# Side-chain swaps in an antibody against an XkdX family protein

The target, an XkdX family protein: MDLQAMIAEVQRELIESWKNQYNWGWFGEKKEANLTFRSYVQQGILSKEGYKEITGEDYDQAETVPSQPQA

The starting antibody Fv, with heavy (HC) and light (LC) chains each numbered sequentially: VH: QVQLVQSGAEVKKPGSSVKVSCKASGGLVGIHPISWVRQAPGQGLEYLGYILILAGKANYNEKFKGRVTITADKSTSTAYMELSSLRSEDTAVYYCARNVASRSSSPSNIFVWGQGTMVTVSS VL: DVVMTQSPLSLPVTLGQPASISCRSSQSVVDSDGYTLLNWFQQRPGQSPRRLIYKVSNRVSGVPDRFSGSGSGTDFTLKISRVEAEDVGVYYCMQLMYKQMTFGQGTKLEIK

All structures and binding changes here are computed predictions, not laboratory measurements.

## HC Y50W + S102Q + N109K

HC Tyr50 packs against target Trp26 and hydrogen-bonds to its backbone, while HC Ser102 and Asn109 make little contact. What happens when all three change?

The candidate is predicted to bind far more weakly. No reliable pose emerges, so the loss of tyrosine's hydroxyl is only a possible cause.

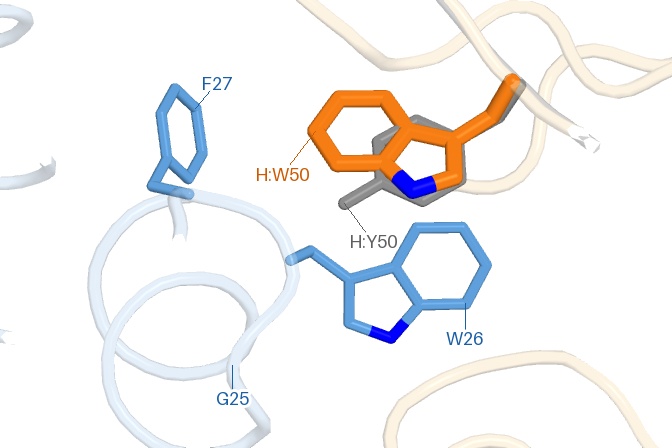
HC Y50W overlaid on the earlier pose near target Trp26, with the old side chain gray, the new orange and the target blue. Only one of the repeated predictions is pictured each time, with dashes for its possible hydrogen bonds; the description keeps to bonds found in a majority of the models.

## HC N99F + A101S + LC K99R

HC Asn99 touches target Trp26, HC Ala101 meets Asn20 and Gln21, and LC Lys99 meets Trp24 and Gly25. How do larger side chains fare?

They are expected to enhance affinity greatly, and this becomes the current lead. HC Phe99 contacts target Gln21, Trp24 and Trp26, HC Ser101 reaches Trp24, and LC Arg99 forms a salt bridge with Glu32. Aromatic packing and charge pairing may both contribute.

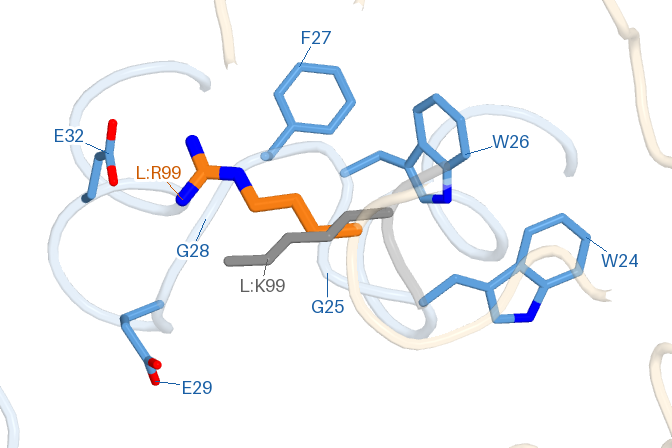
LC K99R near target Trp24, Gly25 and Glu32.

## HC I31V + LC L96S

HC Ile31 rests on target Leu14 and Trp18, and LC Leu96 contacts Trp24 and Trp26. What does shrinking both do?

It is predicted to diminish binding sharply. HC Val31 keeps its contacts but LC Ser96 holds none, suggesting that small, polar serine poorly covers the tryptophans.

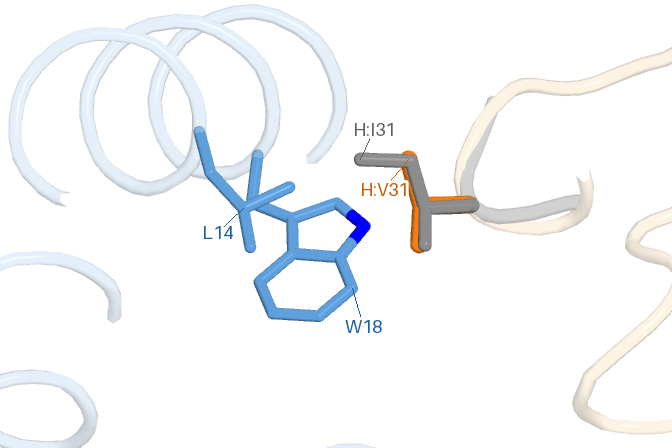
HC I31V beside target Leu14 and Trp18.

## HC L52Y + S102T

HC Leu52 lies against target Phe27, and HC Ser102 grazes Glu16 and Asn20. What comes of enlarging them?

Weaker binding is predicted. HC Tyr52 adds a hydrogen bond to target Gln21, but HC Pro33 loses its packing there, so the ring may displace its neighbours.

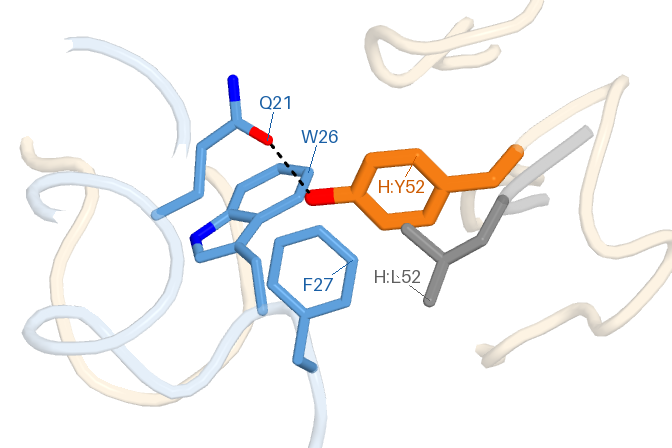
HC L52Y with target Gln21, Trp26 and Phe27.

## HC I110R + LC L37Q

HC Ile110 has no lasting target contact, while LC Leu37 touches target Trp24. What if both turn polar?

This candidate is predicted to bind more tightly and becomes the current lead. LC Gln37 still touches Trp24, and HC Arg110 stays off the target. HC Phe99 and Ser101 gain hydrogen bonds, hinting at an indirect effect that the swapped residues' own contacts do not explain.

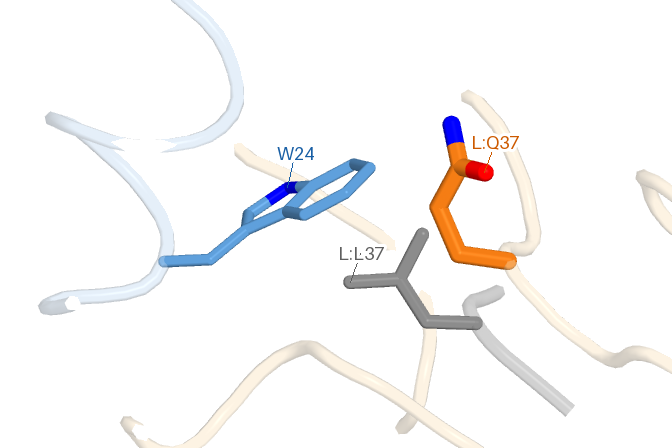
LC L37Q beside target Trp24.

## HC S35W + L52I + LC D31Y

HC Ser35 brushes target Trp26, HC Leu52 meets Phe27, and LC Asp31 meets Trp24. How do two aromatics and an isoleucine compare?

They are expected to reduce affinity substantially. Each packs against the same partner, but the pose shifts and hydrogen bonds from HC His32 and Phe99 to target Gln21 disappear, possibly through crowding.

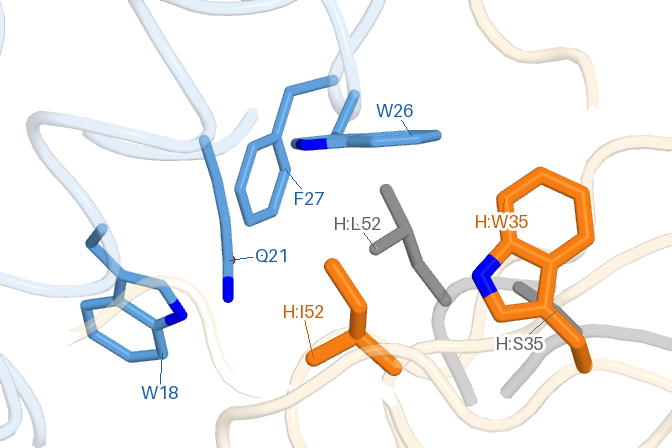
HC S35W + L52I near target Trp26 and Phe27.

## HC A58T + V100P + LC R99K

HC Ala58 and Val100 make little contact, whereas LC Arg99 hydrogen-bonds to the backbone of target Trp24 and Gly25. What follows from swapping them?

Much weaker binding is predicted. LC Lys99 loses those bonds, and neither HC replacement engages firmly. Lysine may substitute poorly for arginine, or proline may distort its loop.

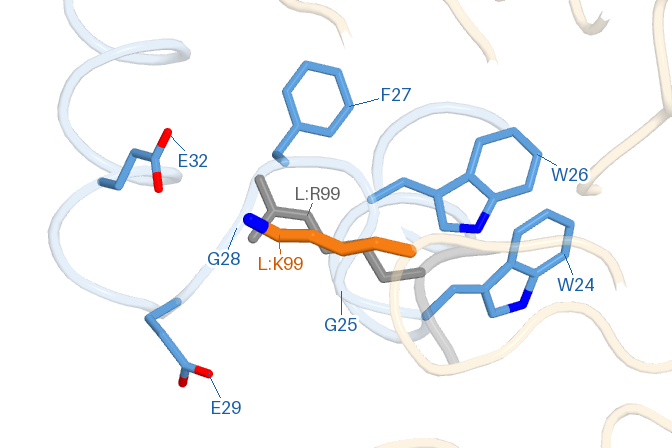
LC R99K near target Trp24 and Gly25.

## HC F99E + R103W + LC Q37I

HC Phe99 spans target Gln21, Trp24 and Trp26, HC Arg103 bonds through its backbone to Glu16, and LC Gln37 touches Trp24. How does this trio of swaps fare?

It is predicted to diminish binding. HC Trp103 rests on target Glu13, while LC Ile37 and HC Glu99 touch only Trp24. Lost aromatic packing plausibly contributes.

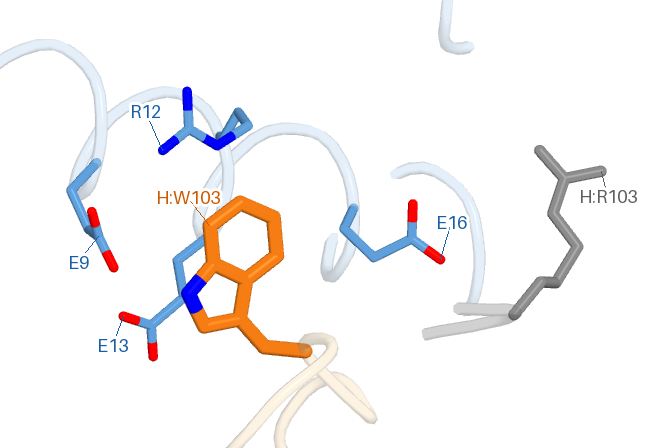
HC R103W near target Glu13 and Glu16, with the old binder overlaid on the new pose.

## LC L96F + R99Y

LC Leu96 sits against target Trp24 and Trp26, and LC Arg99 bonds to the adjacent target backbone. What do rings do here?

They are expected to reduce affinity greatly. LC Phe96 preserves leucine's contacts, but LC Tyr99 retains only packing against target Gly25, so the missing hydrogen bonds may matter.

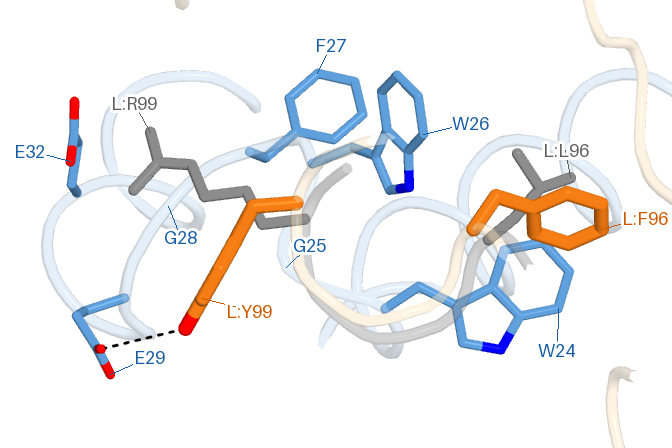
LC L96F + R99Y around target Trp24, Gly25 and Trp26.

## HC H32Y + LC L96P

HC His32 hydrogen-bonds to target Gln21, and LC Leu96 covers Trp24 and Trp26. What if tyrosine and proline take over?

The candidate is predicted to bind more weakly. HC Tyr32 trades the bond for packing against target Leu14 and Ser17, and LC Pro96 stops packing against Trp26. Either loss could be responsible.

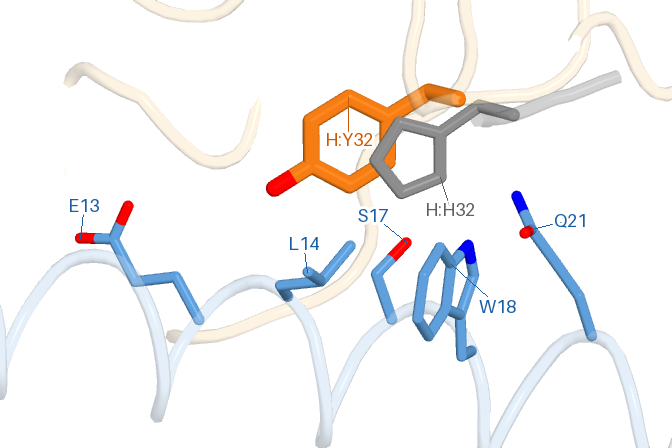
HC H32Y with target Leu14, Ser17 and Gln21.

## HC S102G + LC M97L

HC Ser102 skims target Glu16 and Asn20, and LC Met97 touches Trp24. How do glycine and leucine compare?

Predicted binding is essentially unchanged, and the current lead stays. HC Gly102 remains peripheral and LC Leu97 still meets target Trp24, probably serving as an equivalent hydrophobic surface.

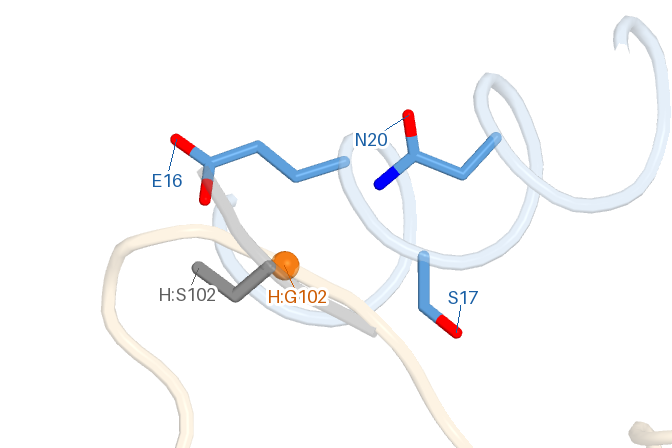
HC S102G near target Glu16, Ser17 and Asn20.

## HC Y50Q + F99I + LC M97D

HC Tyr50 and Phe99 both contact target Trp26, and LC Met97 contacts Trp24. What results from replacing them together?

A large drop in affinity is expected. The complex cannot be modelled reliably, though removing two rings and adding charge beside the tryptophans is a plausible cause.

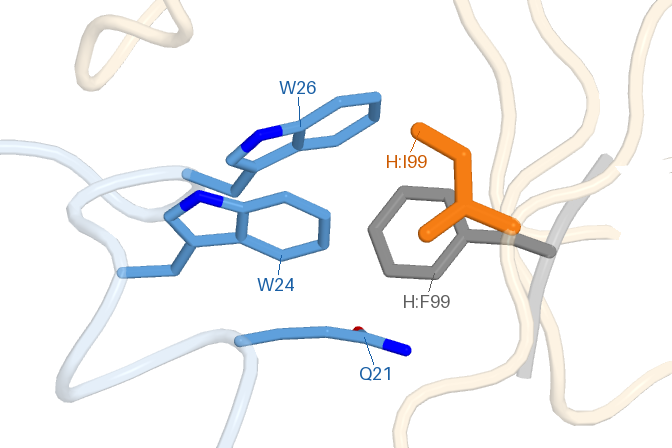
HC F99I with target Gln21, Trp24 and Trp26.

## HC S101P + LC Q37L

HC Ser101 hydrogen-bonds to target Ser17 and Asn20, and LC Gln37 meets Trp24. What if both become nonpolar?

The pair is predicted to diminish binding severely. LC Leu37 keeps its contact, while HC Pro101 packs without hydrogen bonding. Proline's lack of a hydroxyl and backbone NH may contribute, as may undoing the earlier LC swap.

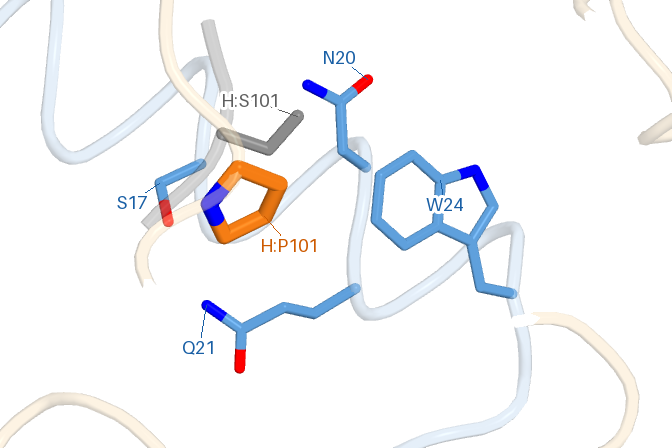
HC S101P beside target Ser17 and Asn20.

## HC Y50N + S104R

HC Tyr50 holds target Trp26, while HC Ser104 has no steady partner. How do asparagine and arginine fare?

This candidate is predicted to bind much more weakly. HC Asn50 scarcely reaches Trp26 and HC Arg104 finds no partner, suggesting that tyrosine's ring and reach matter.

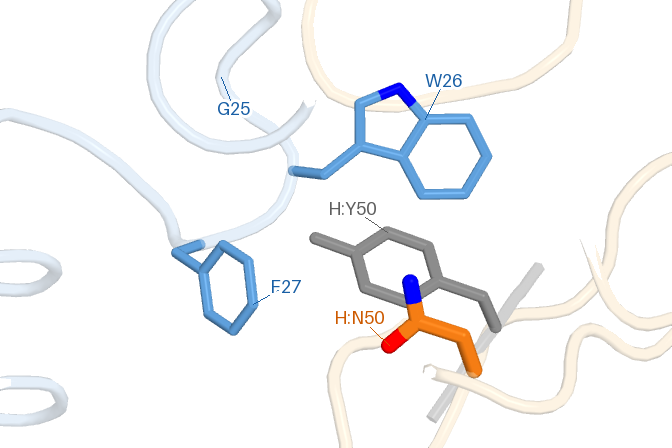
HC Y50N near target Gly25, Trp26 and Phe27.

## HC R103Q + S104R + LC R99L

HC Arg103 bonds to target Glu16, HC Ser104 is unengaged, and LC Arg99 bonds to target Trp24 and Gly25. What does rearranging the charges do?

It is expected to reduce affinity sharply. HC Gln103 and LC Leu99 lose those bonds. HC Arg104 pairs with target Glu16 but approaches the like-charged Arg12, which may offset that gain.

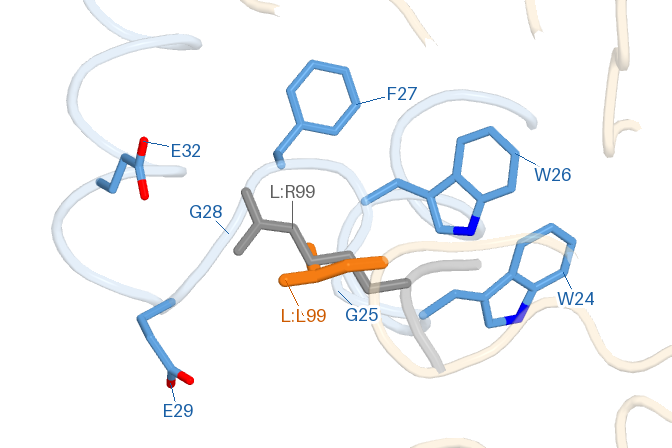
LC R99L near target Trp24, Gly25 and Trp26.

## HC R103K + LC L96Y + M101V

HC Arg103 contacts target Glu16, LC Leu96 meets Trp24 and Trp26, and LC Met101 meets Trp26. How do these swaps play out?

Far weaker binding is predicted. Each position keeps some contact, but HC Phe99 comes away from target Gln21 and Trp24, perhaps displaced by the bulkier LC Tyr96.

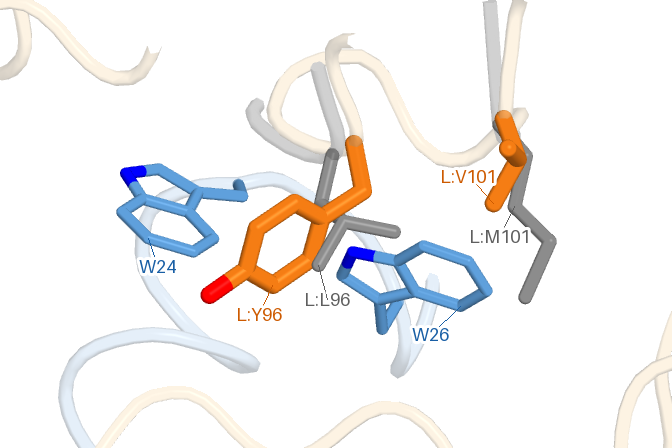
LC L96Y + M101V beside target Trp24 and Trp26.

## HC H32Y + F99E

HC His32 and Phe99 both hydrogen-bond to target Gln21, the latter through its backbone. What happens when they change together?

The combination is predicted to diminish binding. HC Tyr32 meets target Leu14 and Ser17, and HC Glu99 only Trp24. Losing contacts with Gln21 and Trp26 is the likely cost.

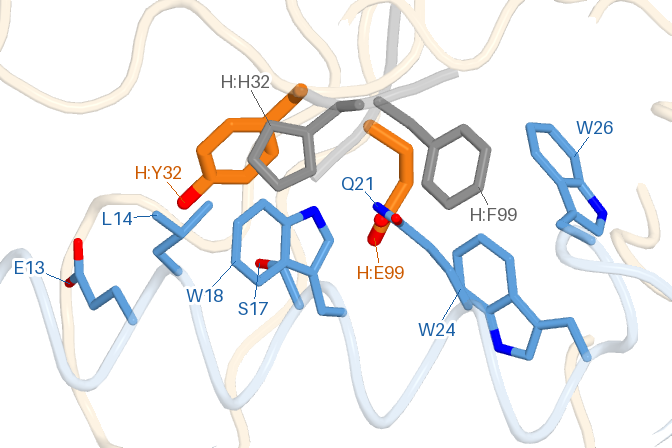
HC H32Y + F99E around target Gln21, Trp24 and Trp26.

## HC P33R + R103S

HC Pro33 nestles against target Gln21 and Trp26, and HC Arg103 bonds to Glu16. What do arginine and serine bring?

They are expected to reduce affinity greatly. Without a dependable pose the cause is uncertain, but a long, charged arginine may not fit proline's space.

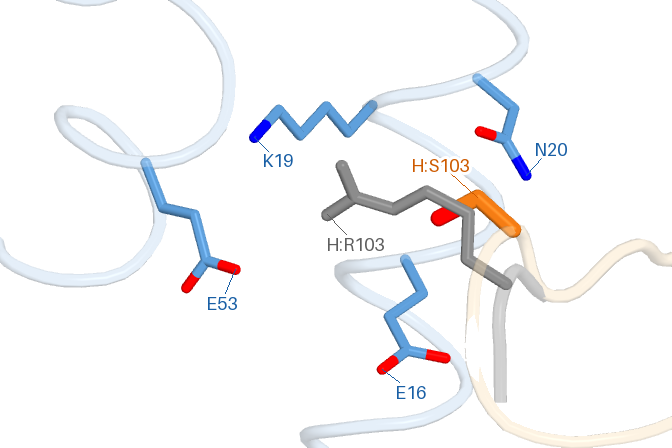
HC R103S near target Glu16, Lys19 and Asn20.

## What this target wants from a binder

The best design carries HC N99F + A101S + I110R and LC L37Q + K99R. It is predicted to bind far more tightly than the start, with moderate confidence in the modelled interface.

Its sequence: VH: QVQLVQSGAEVKKPGSSVKVSCKASGGLVGIHPISWVRQAPGQGLEYLGYILILAGKANYNEKFKGRVTITADKSTSTAYMELSSLRSEDTAVYYCARFVSSRSSSPSNRFVWGQGTMVTVSS VL: DVVMTQSPLSLPVTLGQPASISCRSSQSVVDSDGYTQLNWFQQRPGQSPRRLIYKVSNRVSGVPDRFSGSGSGTDFTLKISRVEAEDVGVYYCMQLMYRQMTFGQGTKLEIK

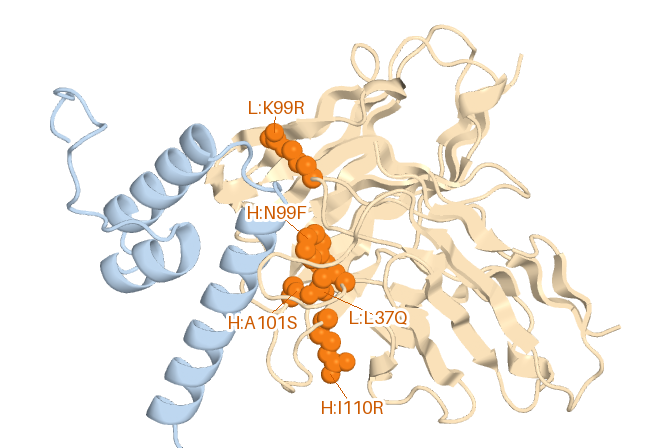
The final complex, with the target pale blue, the binder pale orange and the changed side chains as orange spheres.

The predictions favor a close-fitting, largely hydrophobic surround for target Trp24 and Trp26: aromatic HC Tyr50 and Phe99, compact HC Pro33, aliphatic LC Leu96, and methionine or leucine at LC 97. Nearby, they favor hydrogen bonds from HC His32 to target Gln21, HC Ser101 to Ser17 and Asn20, and LC Arg99 to the backbone of Trp24 and Gly25. Aliphatic HC Ile31, Leu52 and Leu54 cover further hydrophobic patches, and polar LC Gln37 and HC Arg110 are favored as a pair.

The predictions disfavor replacing the two aromatics, crowding the tryptophans further, or trading hydrogen bonds for packing alone. Because every candidate combines swaps, these preferences for individual positions remain inferences.